# Side-chain choices in an antibody Fv against NirD

The target was NirD, the small subunit of nitrite reductase, from Actinomycetes.

Target sequence: MSRWVPVCRYDQLEVERGSAALVEGEQIALYRLPDGSVHALHNRDPFSRAYVMARGIVGSFGGTPYVASPMHKQGFSLATGQCLDDAETAVKVYPVRISDGVVHVAWEGSP

Starting Fv sequence: VH: QVQLVQSGAEVKKPGASVKVSCKAFGYTFTKYSMHWVRQAPGQGLEWVGWINADNGLTNYAQKFQGRVTMTRDTSISTAYMELSRLRSDDTAVYYCARRDPEIMALDIWGQGTMVTVSS VL: DIQMTQSPSSVSASVGDRVTIACRASESVYIDLNWYQQRPGKAPQLLIYAATLLQSGVPSRFSGSGSGTDFTLTINSLQPEDFATYYCQQHFRKYRTFGGGTKLEIK

Backbone model:
């Protein structure tokens, strides 16, 4: 069962900087891009096992926005969560909606 | 009882192809990638490649590019590895092994399939 | 491809001994290093993942250490079932590679 969970105000997010939030007990990394879009990934880097994705560097590869983990520098697509260098590995992506200046993520948990 | 059961031993002549199967039991097949690893008699382990059981994407070791094809049939939870243009140094035991995405390691292995290539 | 070099290639030891096996990568693989045990005539089994973490069901006499290029598997108080061949494997980059193996034999 999916529901939209409010996380933060849109104007609290800095362009091209990750922010960590706690949503229903899980750490989520949020990224605001120059085009105004917001993306959300689980904050855990699957390679290092550290909760550091929000500290990653946002970039572009072949027109695809991605974030590079600060630990091992693997890049992950912000659209799909897939590792660019290792298609066998991905980080969970959360759909995002902005309503009345508030960022929401789609959550598949119990109410 | 999570397990991988491979097809039986094969004897082939040089130049032929072999297709080894690996049937999965006791887990959701599409949630794990499948690796293939071979071991020539008296030798170490050699990684051949992997297939993503969900979408069929593959990744092969450089040595096997152009000679190996990995496929799967999700309706029967089975992965396949086909090696073509066989030569005597392809004689080996071929293992399938499941990769657990959480630990990023090969946690369940098949029993192995002996492939012998001889004239 | 990242080369994985294991040493020694073989070692003889007695039940109760402590054994250390080394694995060296040709370039840093960070902690993306797993250890496998293969008993004679059997398929390999996972022992250690992420360089140091024991797989479920693996006895505590096994331990892994290291990061980057130098890794060690240590077996304390060897048991009869530990006489096997041990392989390290890196998964840092696209192409996985195994070490050449270390055969642990009964003295």
């Amino acid at each position: 069962m999916s529901r939209w969970v409010p996380v933060c105000r849109y104007d609290q997010l800095e362009v091209e900087r990750g922010s960590a939030a706690l949503v229903e007990g899980e750490q989520i990394a949020l990224y605001r891009l120059p085009d105004g879009s917001v993306h959300a990934l689980h904050n855990r880097d699957p390679f290092s096992r550290a909760y550091v994705m929000a500290r990653g560097i946002v970039g572009s590869f072949g027109g695809t926005p991605y974030v590079a983990s600060p630990m091992h520098k693997q890049g992950f697509s912000l659209a799909t969560g897939q590792c660019l260098d290792d298609a066998e590995t991905a980080v969970k992506v959360y759909p995002v909606r902005i309503s009345d200046g508030v960022v929401h993520v789609a959550w598949e948990g119990s109410p | 009882q999570v397990q991988l059961v491979q097809s039986g031993a094969e004897v082939k002549k040089p130049g032929a192809s072999v297709k080894v199967s690996c049937k999965a039991f006791g887990y959701t097949f599409t949630k794990y990638s499948m690796h293939w690893v071979r071991q020539a008699p008296g030798q170490g382990l050699e990684w051949v490649g992997w297939i993503n059981a969900d979408n069929g994407l593959t990744n092969y070791a450089q040595k096997f590019q152009g000679r190996v094809t990995m496929t799967r049939d999700t309706s029967i939870s089975t992965a396949y590895m086909e090696l073509s243009r066989l030569r005597s140094d392809d004689t080996a035991v071929y293992y399938c092994a499941r990769r657990d995405p959480e630990i990023m390691a090969l946690d369940i292995w098949g029993q192995g399939t002996m492939v012998t290539v001889s004239s | 491809d990242i080369q994985m070099t294991q040493s020694p290639s073989s070692v003889s030891a007695s039940v109760g001994d402590r054994v250390t096996i080394a694995c060296r990568a040709s370039e840093s693989v960070y902690i993306d290093l797993n250890w496998y045990q293969q008993r004679p005539g059997k398929a390999p089994q996972l022992l250690i993942y992420a360089a140091t973490l024991l797989q479920s069901g693996v006895p505590s006499r096994f331990s892994g250490s290291g990061s980057g290029t130098d890794f060690t598997l240590t077996i304390n108080s060897l048991q009869p079932e530990d006489f096997a061949t041990y392989y390290c494997q890196q998964h840092f980059r696209k192409y996985r590679t195994f070490g050449g193996g270390t055969k642990l034999e009964i003295k």

The site consisted mostly of loops, around Arg44 to Arg49, Met71 and His72, and Gln82 to Thr89, with Gln74 on a strand. Binder residues carry the prefix H: (heavy chain) or L: (light chain), numbered sequentially along each chain; target residues have no prefix. All structures and binding outcomes here were computed rather than measured. Each mutant was compared with the parent sequence, the best design up to that point.

## 1. Lysine in place of H:Ser33

In CDR-H1, H:Ser33 hydrogen-bonded to Glu88 and packed against it. When lysine was introduced, the prediction was much looser binding. No reliable pose emerged, but the long side chain probably could not fit where serine had.

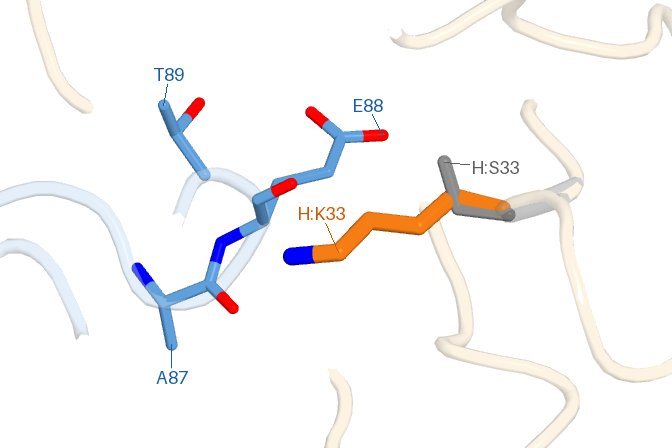
Lysine in place of H:Ser33 is overlaid on the parent pose near Ala87, Glu88 and Thr89, with the old side chain gray, the new one orange and target residues blue. Throughout, dashed lines are the polar contacts of just the one model drawn; the discussion ignores those that don't recur across predictions.

## 2. Histidine in place of L:Arg93

L:Arg93, in CDR-L3, had no consistent contact with the target. The histidine mutant was predicted to bind far less avidly than the parent sequence. It could not be placed confidently, and the parent's contacts did not explain the loss.

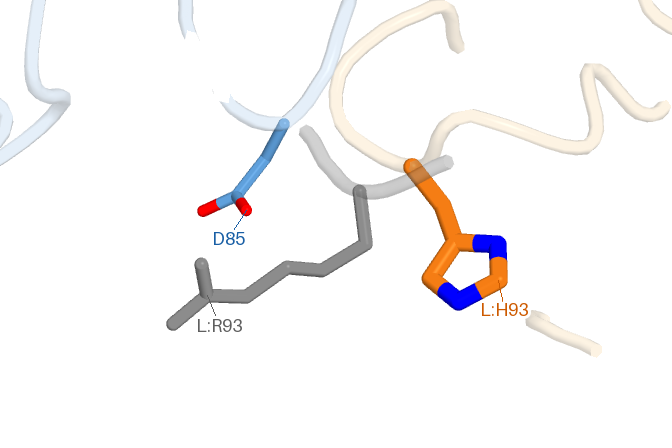
Histidine in place of L:Arg93 is shown with Asp85.

## 3. Asparagine in place of L:Asp32

L:Asp32, in CDR-L1, only grazed Phe47, His72 and Gln74. With asparagine in place, the modelled binder appeared to outbind the parent sequence, and the edit was carried forward. L:Asn32 packed against Phe47 and hydrogen-bonded to its backbone, while L:Phe92 gained contact with His72. An amide can donate a hydrogen bond where a carboxylate cannot, which may have helped in this background.

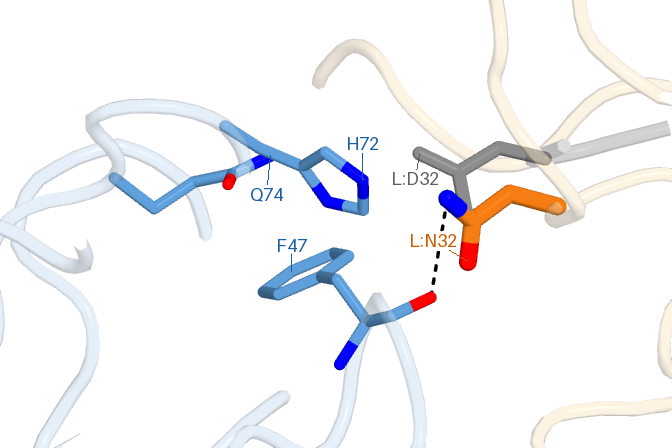
Asparagine in place of L:Asp32 is shown with Phe47, His72 and Gln74.

## 4. Asparagine in place of H:Met104

H:Met104, in CDR-H3, lay against Pro46, Phe47 and Thr89. In predicted binding, asparagine made the binder inferior to the parent sequence. It merely brushed Phe47 and Thr89, and L:Asn32 lost its hydrogen bond. A short polar group probably suited this largely nonpolar patch poorly.

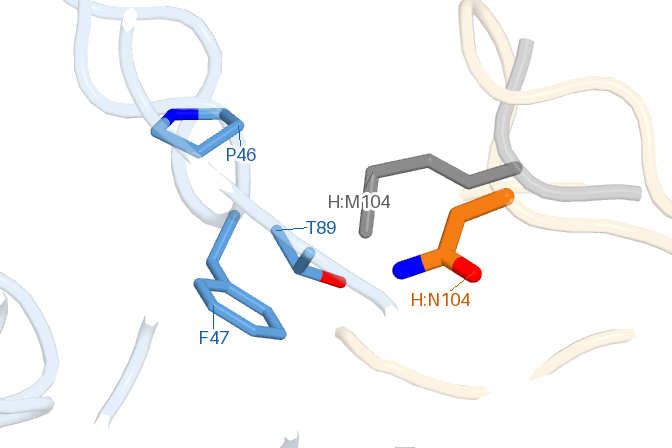
Asparagine in place of H:Met104 is shown with Pro46, Phe47 and Thr89.

## 5. Phenylalanine in place of L:Arg96

L:Arg96, in CDR-L3, formed salt bridges with Asp86 and Glu88. The takeaway for phenylalanine was that predicted binding deteriorated sharply. No dependable pose was found, plausibly because a neutral ring could not replace the positive charge beside these carboxylates.

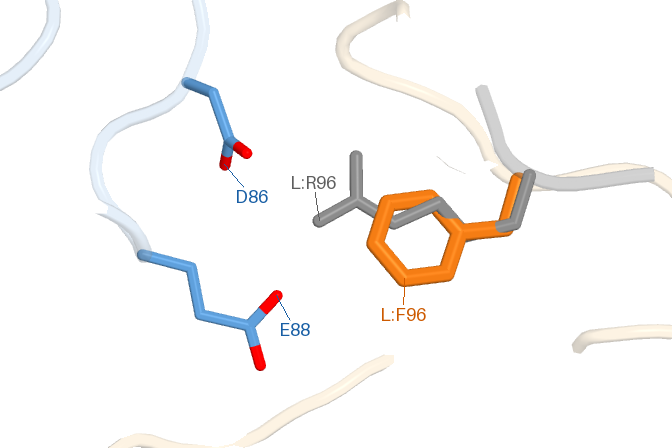
Phenylalanine in place of L:Arg96 is shown with Asp86 and Glu88.

## 6. Serine in place of H:Arg99

H:Arg99, in CDR-H3, packed against Glu88, formed a salt bridge with it, and hydrogen-bonded to its backbone and to Thr89. When serine was introduced, computed binding held roughly steady, and arginine was retained. Both H:Ser99 and L:His91 formed hydrogen bonds to Glu88, perhaps compensating for the lost interactions.

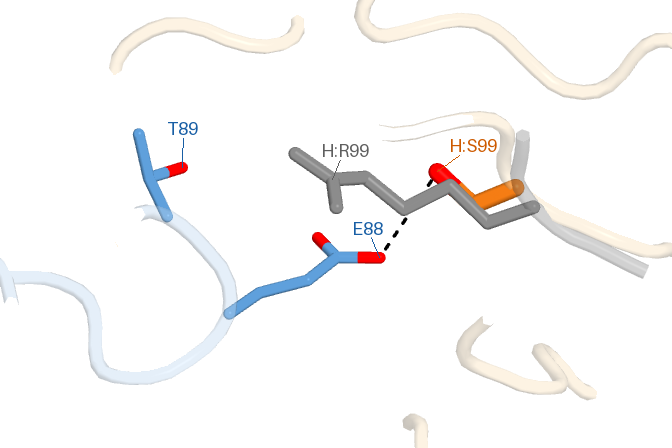
Serine in place of H:Arg99 is shown with Glu88 and Thr89.

## 7. Tyrosine in place of L:Leu53

L:Leu53, in CDR-L2, made glancing contact with Arg49. The tyrosine mutant was expected to bind about as well as the parent sequence and was not adopted. Its ring also scarcely reached Arg49, so the extra bulk apparently added little.

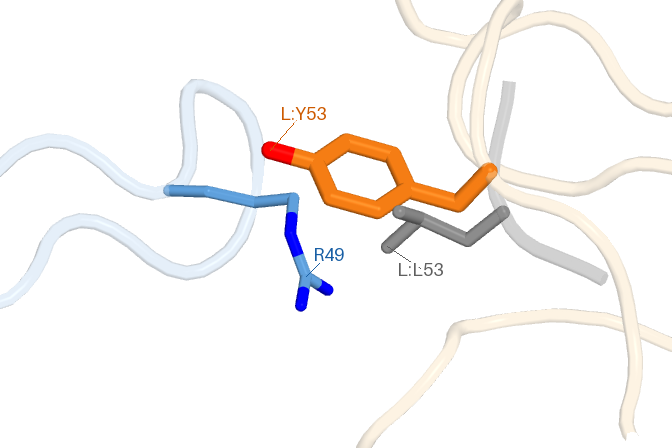
Tyrosine in place of L:Leu53 is shown with Arg49.

## 8. Leucine in place of L:Phe92

L:Phe92, in CDR-L3, rested on His72 and Gln74. With leucine in place, the binder appeared to match the parent sequence in predicted affinity, and phenylalanine stayed. Leucine only skimmed Phe47 and Gln74, and H:His35 lost its packing against Glu88. Hydrophobic character may have mattered more here than the ring itself.

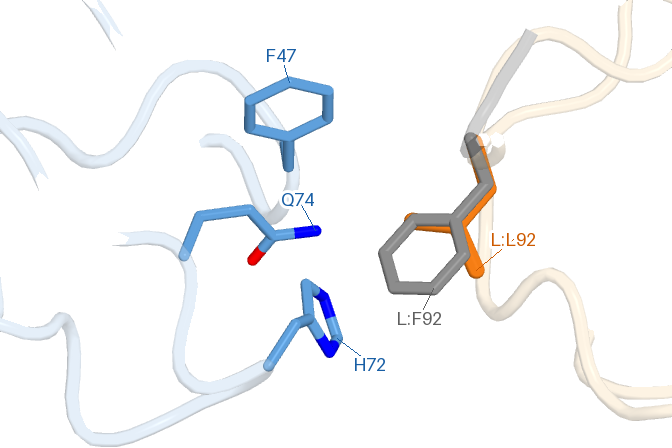
Leucine in place of L:Phe92 is shown with Phe47, His72 and Gln74.

## 9. Glycine in place of H:Arg99

This edit removed the arginine side chain that engaged Glu88 and Thr89. In predicted binding, glycine made the binder far inferior to the parent sequence. The pose was uncertain. Unlike serine, glycine offered no side-chain hydrogen bond, and it may also have made CDR-H3 too flexible.

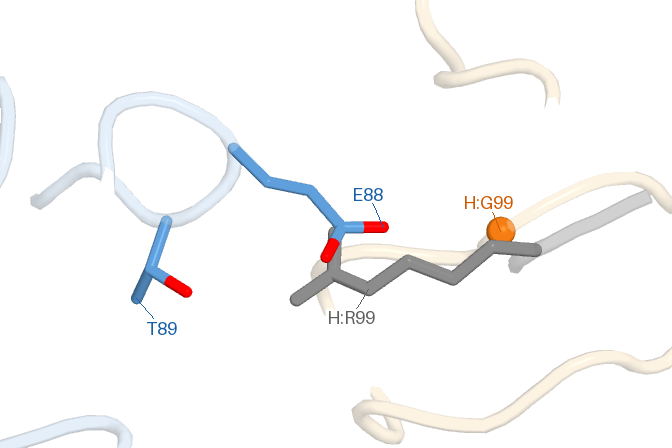
Glycine in place of H:Arg99 is shown with Glu88 and Thr89.

## 10. Leucine in place of H:Asn52

H:Asn52, in CDR-H2, made no persistent contact with the target. The result for leucine was that predicted binding improved, and this mutant became the parent sequence. H:Leu52 settled against Ala87 and Glu88, probably covering the alanine methyl group and the aliphatic part of the glutamate.

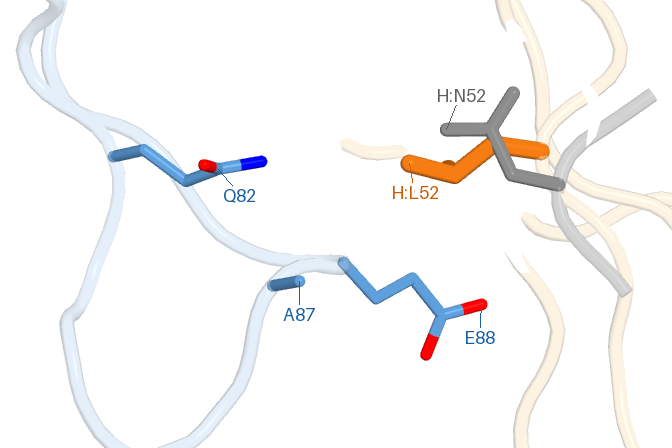
Leucine in place of H:Asn52 is shown with Gln82, Ala87 and Glu88.

## 11. Leucine in place of H:Met104

H:Met104 still contacted Pro46, Phe47 and Thr89. When leucine was introduced, the prediction was tighter binding, and the edit was kept. H:Leu104 packed against Phe47 alone, and L:Lys94 gained a backbone-to-backbone hydrogen bond with Asp85. Meanwhile, L:Ile31 lost its packing against Arg49, and L:Asn32 lost its hydrogen bond and packing with Phe47. Leucine may have preserved the nonpolar contact that asparagine weakened while letting the Fv sit more favorably.

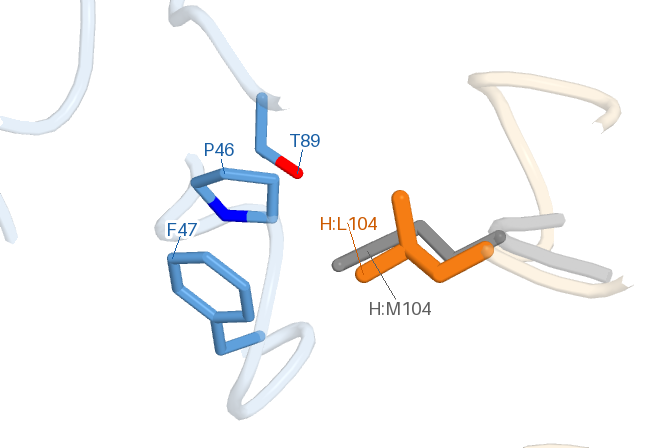
Leucine in place of H:Met104 is shown with Pro46, Phe47 and Thr89.

## 12. Lysine in place of L:Arg93

By this stage, L:Arg93 formed a salt bridge with Asp85. The lysine mutant was predicted to bind less avidly than the parent sequence. Lysine hardly reached Asp85, and the backbone bond from L:Lys94 disappeared. Charge alone seemed insufficient without the reach and shape of arginine's guanidinium group.

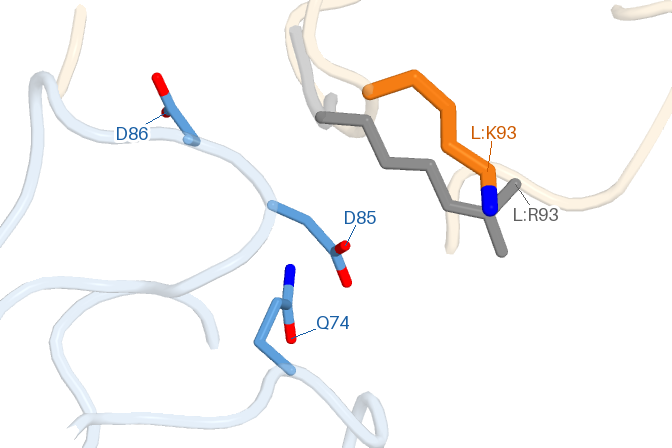
Lysine in place of L:Arg93 is shown with Gln74, Asp85 and Asp86.

## 13. Serine in place of L:Arg93

Here the arginine paired with Asp85 gave way to a small neutral residue. With serine in place, the modelled binder appeared to underperform the parent sequence. Serine had no stable target contact, and the L:Lys94 backbone bond was lost. Added packing by L:Ile31 on Arg49, L:Asn32 on Phe47 and L:Phe92 on His72 apparently did not make up for releasing Asp85.

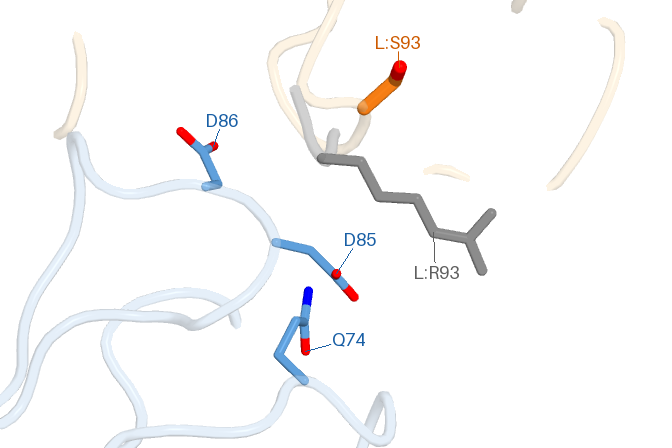
Serine in place of L:Arg93 is shown with Gln74, Asp85 and Asp86.

## 14. Aspartate in place of L:Asn32

L:Asn32 now touched Phe47 and His72 only lightly. In predicted binding, restoring aspartate left the binder on par with the parent sequence, so asparagine remained. Aspartate grazed Phe47, and L:Phe92 lost its packing against Gln74. Asparagine's earlier advantage had probably faded once its hydrogen bond to Phe47 was gone.

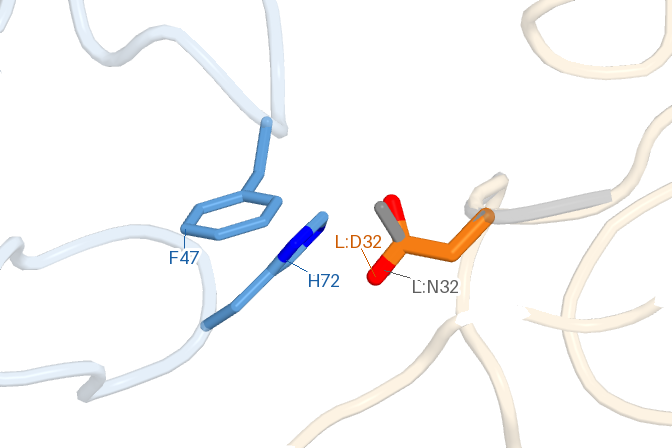
Aspartate in place of L:Asn32 is shown with Phe47 and His72.

## 15. Lysine in place of H:Leu57

H:Leu57, in CDR-H2, made marginal contact with Gln82 and Ala87. The takeaway for lysine was that computed binding deteriorated. Both H:Lys57 and H:Leu52 packed against Ala87, H:Leu104 reached Pro46, and L:Ile31 met Arg49. However, the backbone bond between L:Lys94 and Asp85 was lost, which may have outweighed those gains.

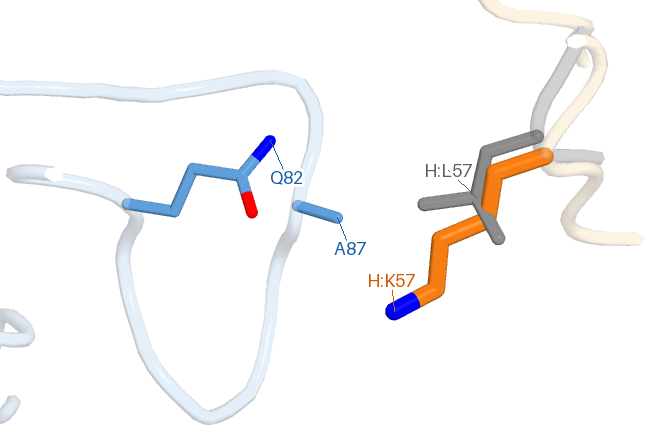
Lysine in place of H:Leu57 is shown with Gln82 and Ala87.

## 16. Asparagine in place of L:Phe92

In the current parent sequence, L:Phe92 lay against Gln74. When asparagine was introduced, the prediction was looser binding. It only brushed Gln74, and the L:Lys94 backbone bond was again absent. Since leucine had been tolerated in an earlier parent, the loss of hydrophobic bulk was a plausible cause.

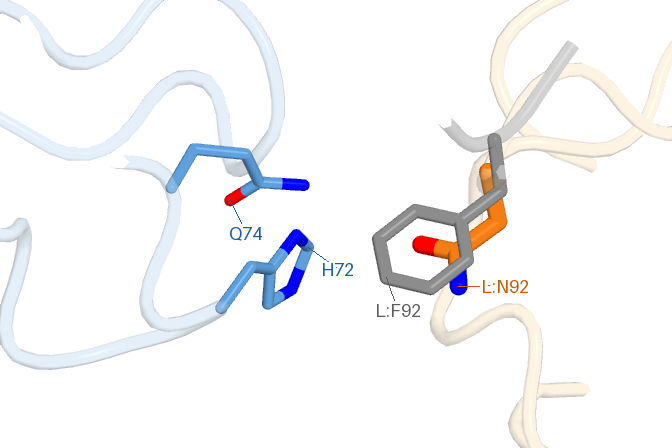
Asparagine in place of L:Phe92 is shown with His72 and Gln74.

## 17. Tyrosine in place of H:Glu102

H:Glu102, in CDR-H3, hydrogen-bonded through its backbone to Arg49. The tyrosine mutant was expected to bind less avidly than the parent sequence. Tyrosine kept that bond and packed against Arg44, but L:Lys94 lost its bond to Asp85. Removing a negative charge near the target's arginines may also have been costly.

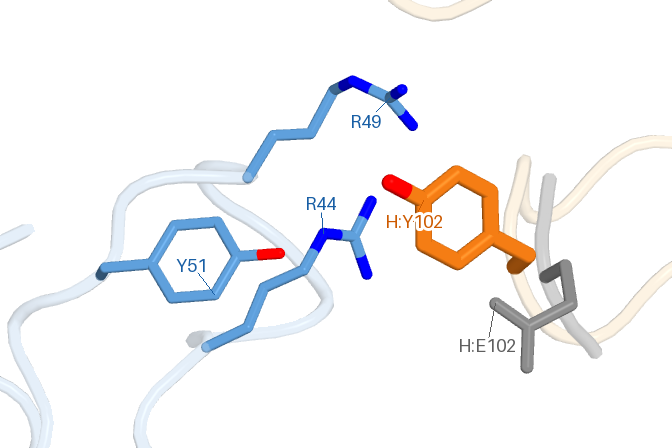
Tyrosine in place of H:Glu102 is shown with Arg44, Arg49 and Tyr51.

## The final design

The best design was mutant 11, which combined L:Asn32, H:Leu52 and H:Leu104. It was predicted to bind far better than the starting Fv, and its interface was modelled with confidence.

Final Fv sequence: VH: QVQLVQSGAEVKKPGASVKVSCKAFGYTFTKYSMHWVRQAPGQGLEWVGWILADNGLTNYAQKFQGRVTMTRDTSISTAYMELSRLRSDDTAVYYCARRDPEILALDIWGQGTMVTVSS VL: DIQMTQSPSSVSASVGDRVTIACRASESVYINLNWYQQRPGKAPQLLIYAATLLQSGVPSRFSGSGSGTDFTLTINSLQPEDFATYYCQQHFRKYRTFGGGTKLEIK

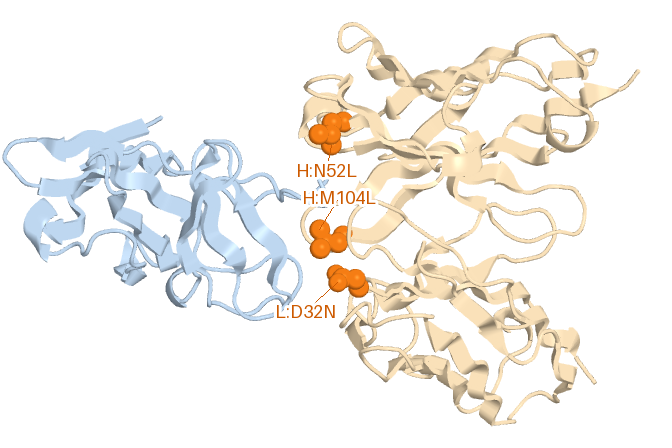
The final complex is shown with NirD pale blue, the Fv pale orange and the side chains that differ from the start as orange spheres.

## What NirD wants from a binder

The predictions favored a binder centered on the acidic loop containing Asp85, Asp86 and Glu88. H:Ser33, H:His35 and H:Trp50 hydrogen-bonded to Glu88, with nonpolar H:Leu52 packed alongside. L:Arg96 paired with Asp86 and Glu88, while H:Arg99 could yield to serine, another hydrogen-bond donor. Asp85 was best served by arginine at L:93 and the backbone of L:Lys94, whose bond was missing from every mutant of the final design that fared worse.

Elsewhere, the predictions favored leucine at H:104 against Phe47, a hydrophobic residue at L:92 beside Gln74, and glutamate over tyrosine at H:102. L:53 tolerated tyrosine, and L:32 ultimately accepted either asparagine or aspartate. The choices to avoid, on these predictions, were lysine at H:33 or H:57, glycine at H:99, asparagine at H:104 or L:92, and giving up the arginines at L:93 and L:96.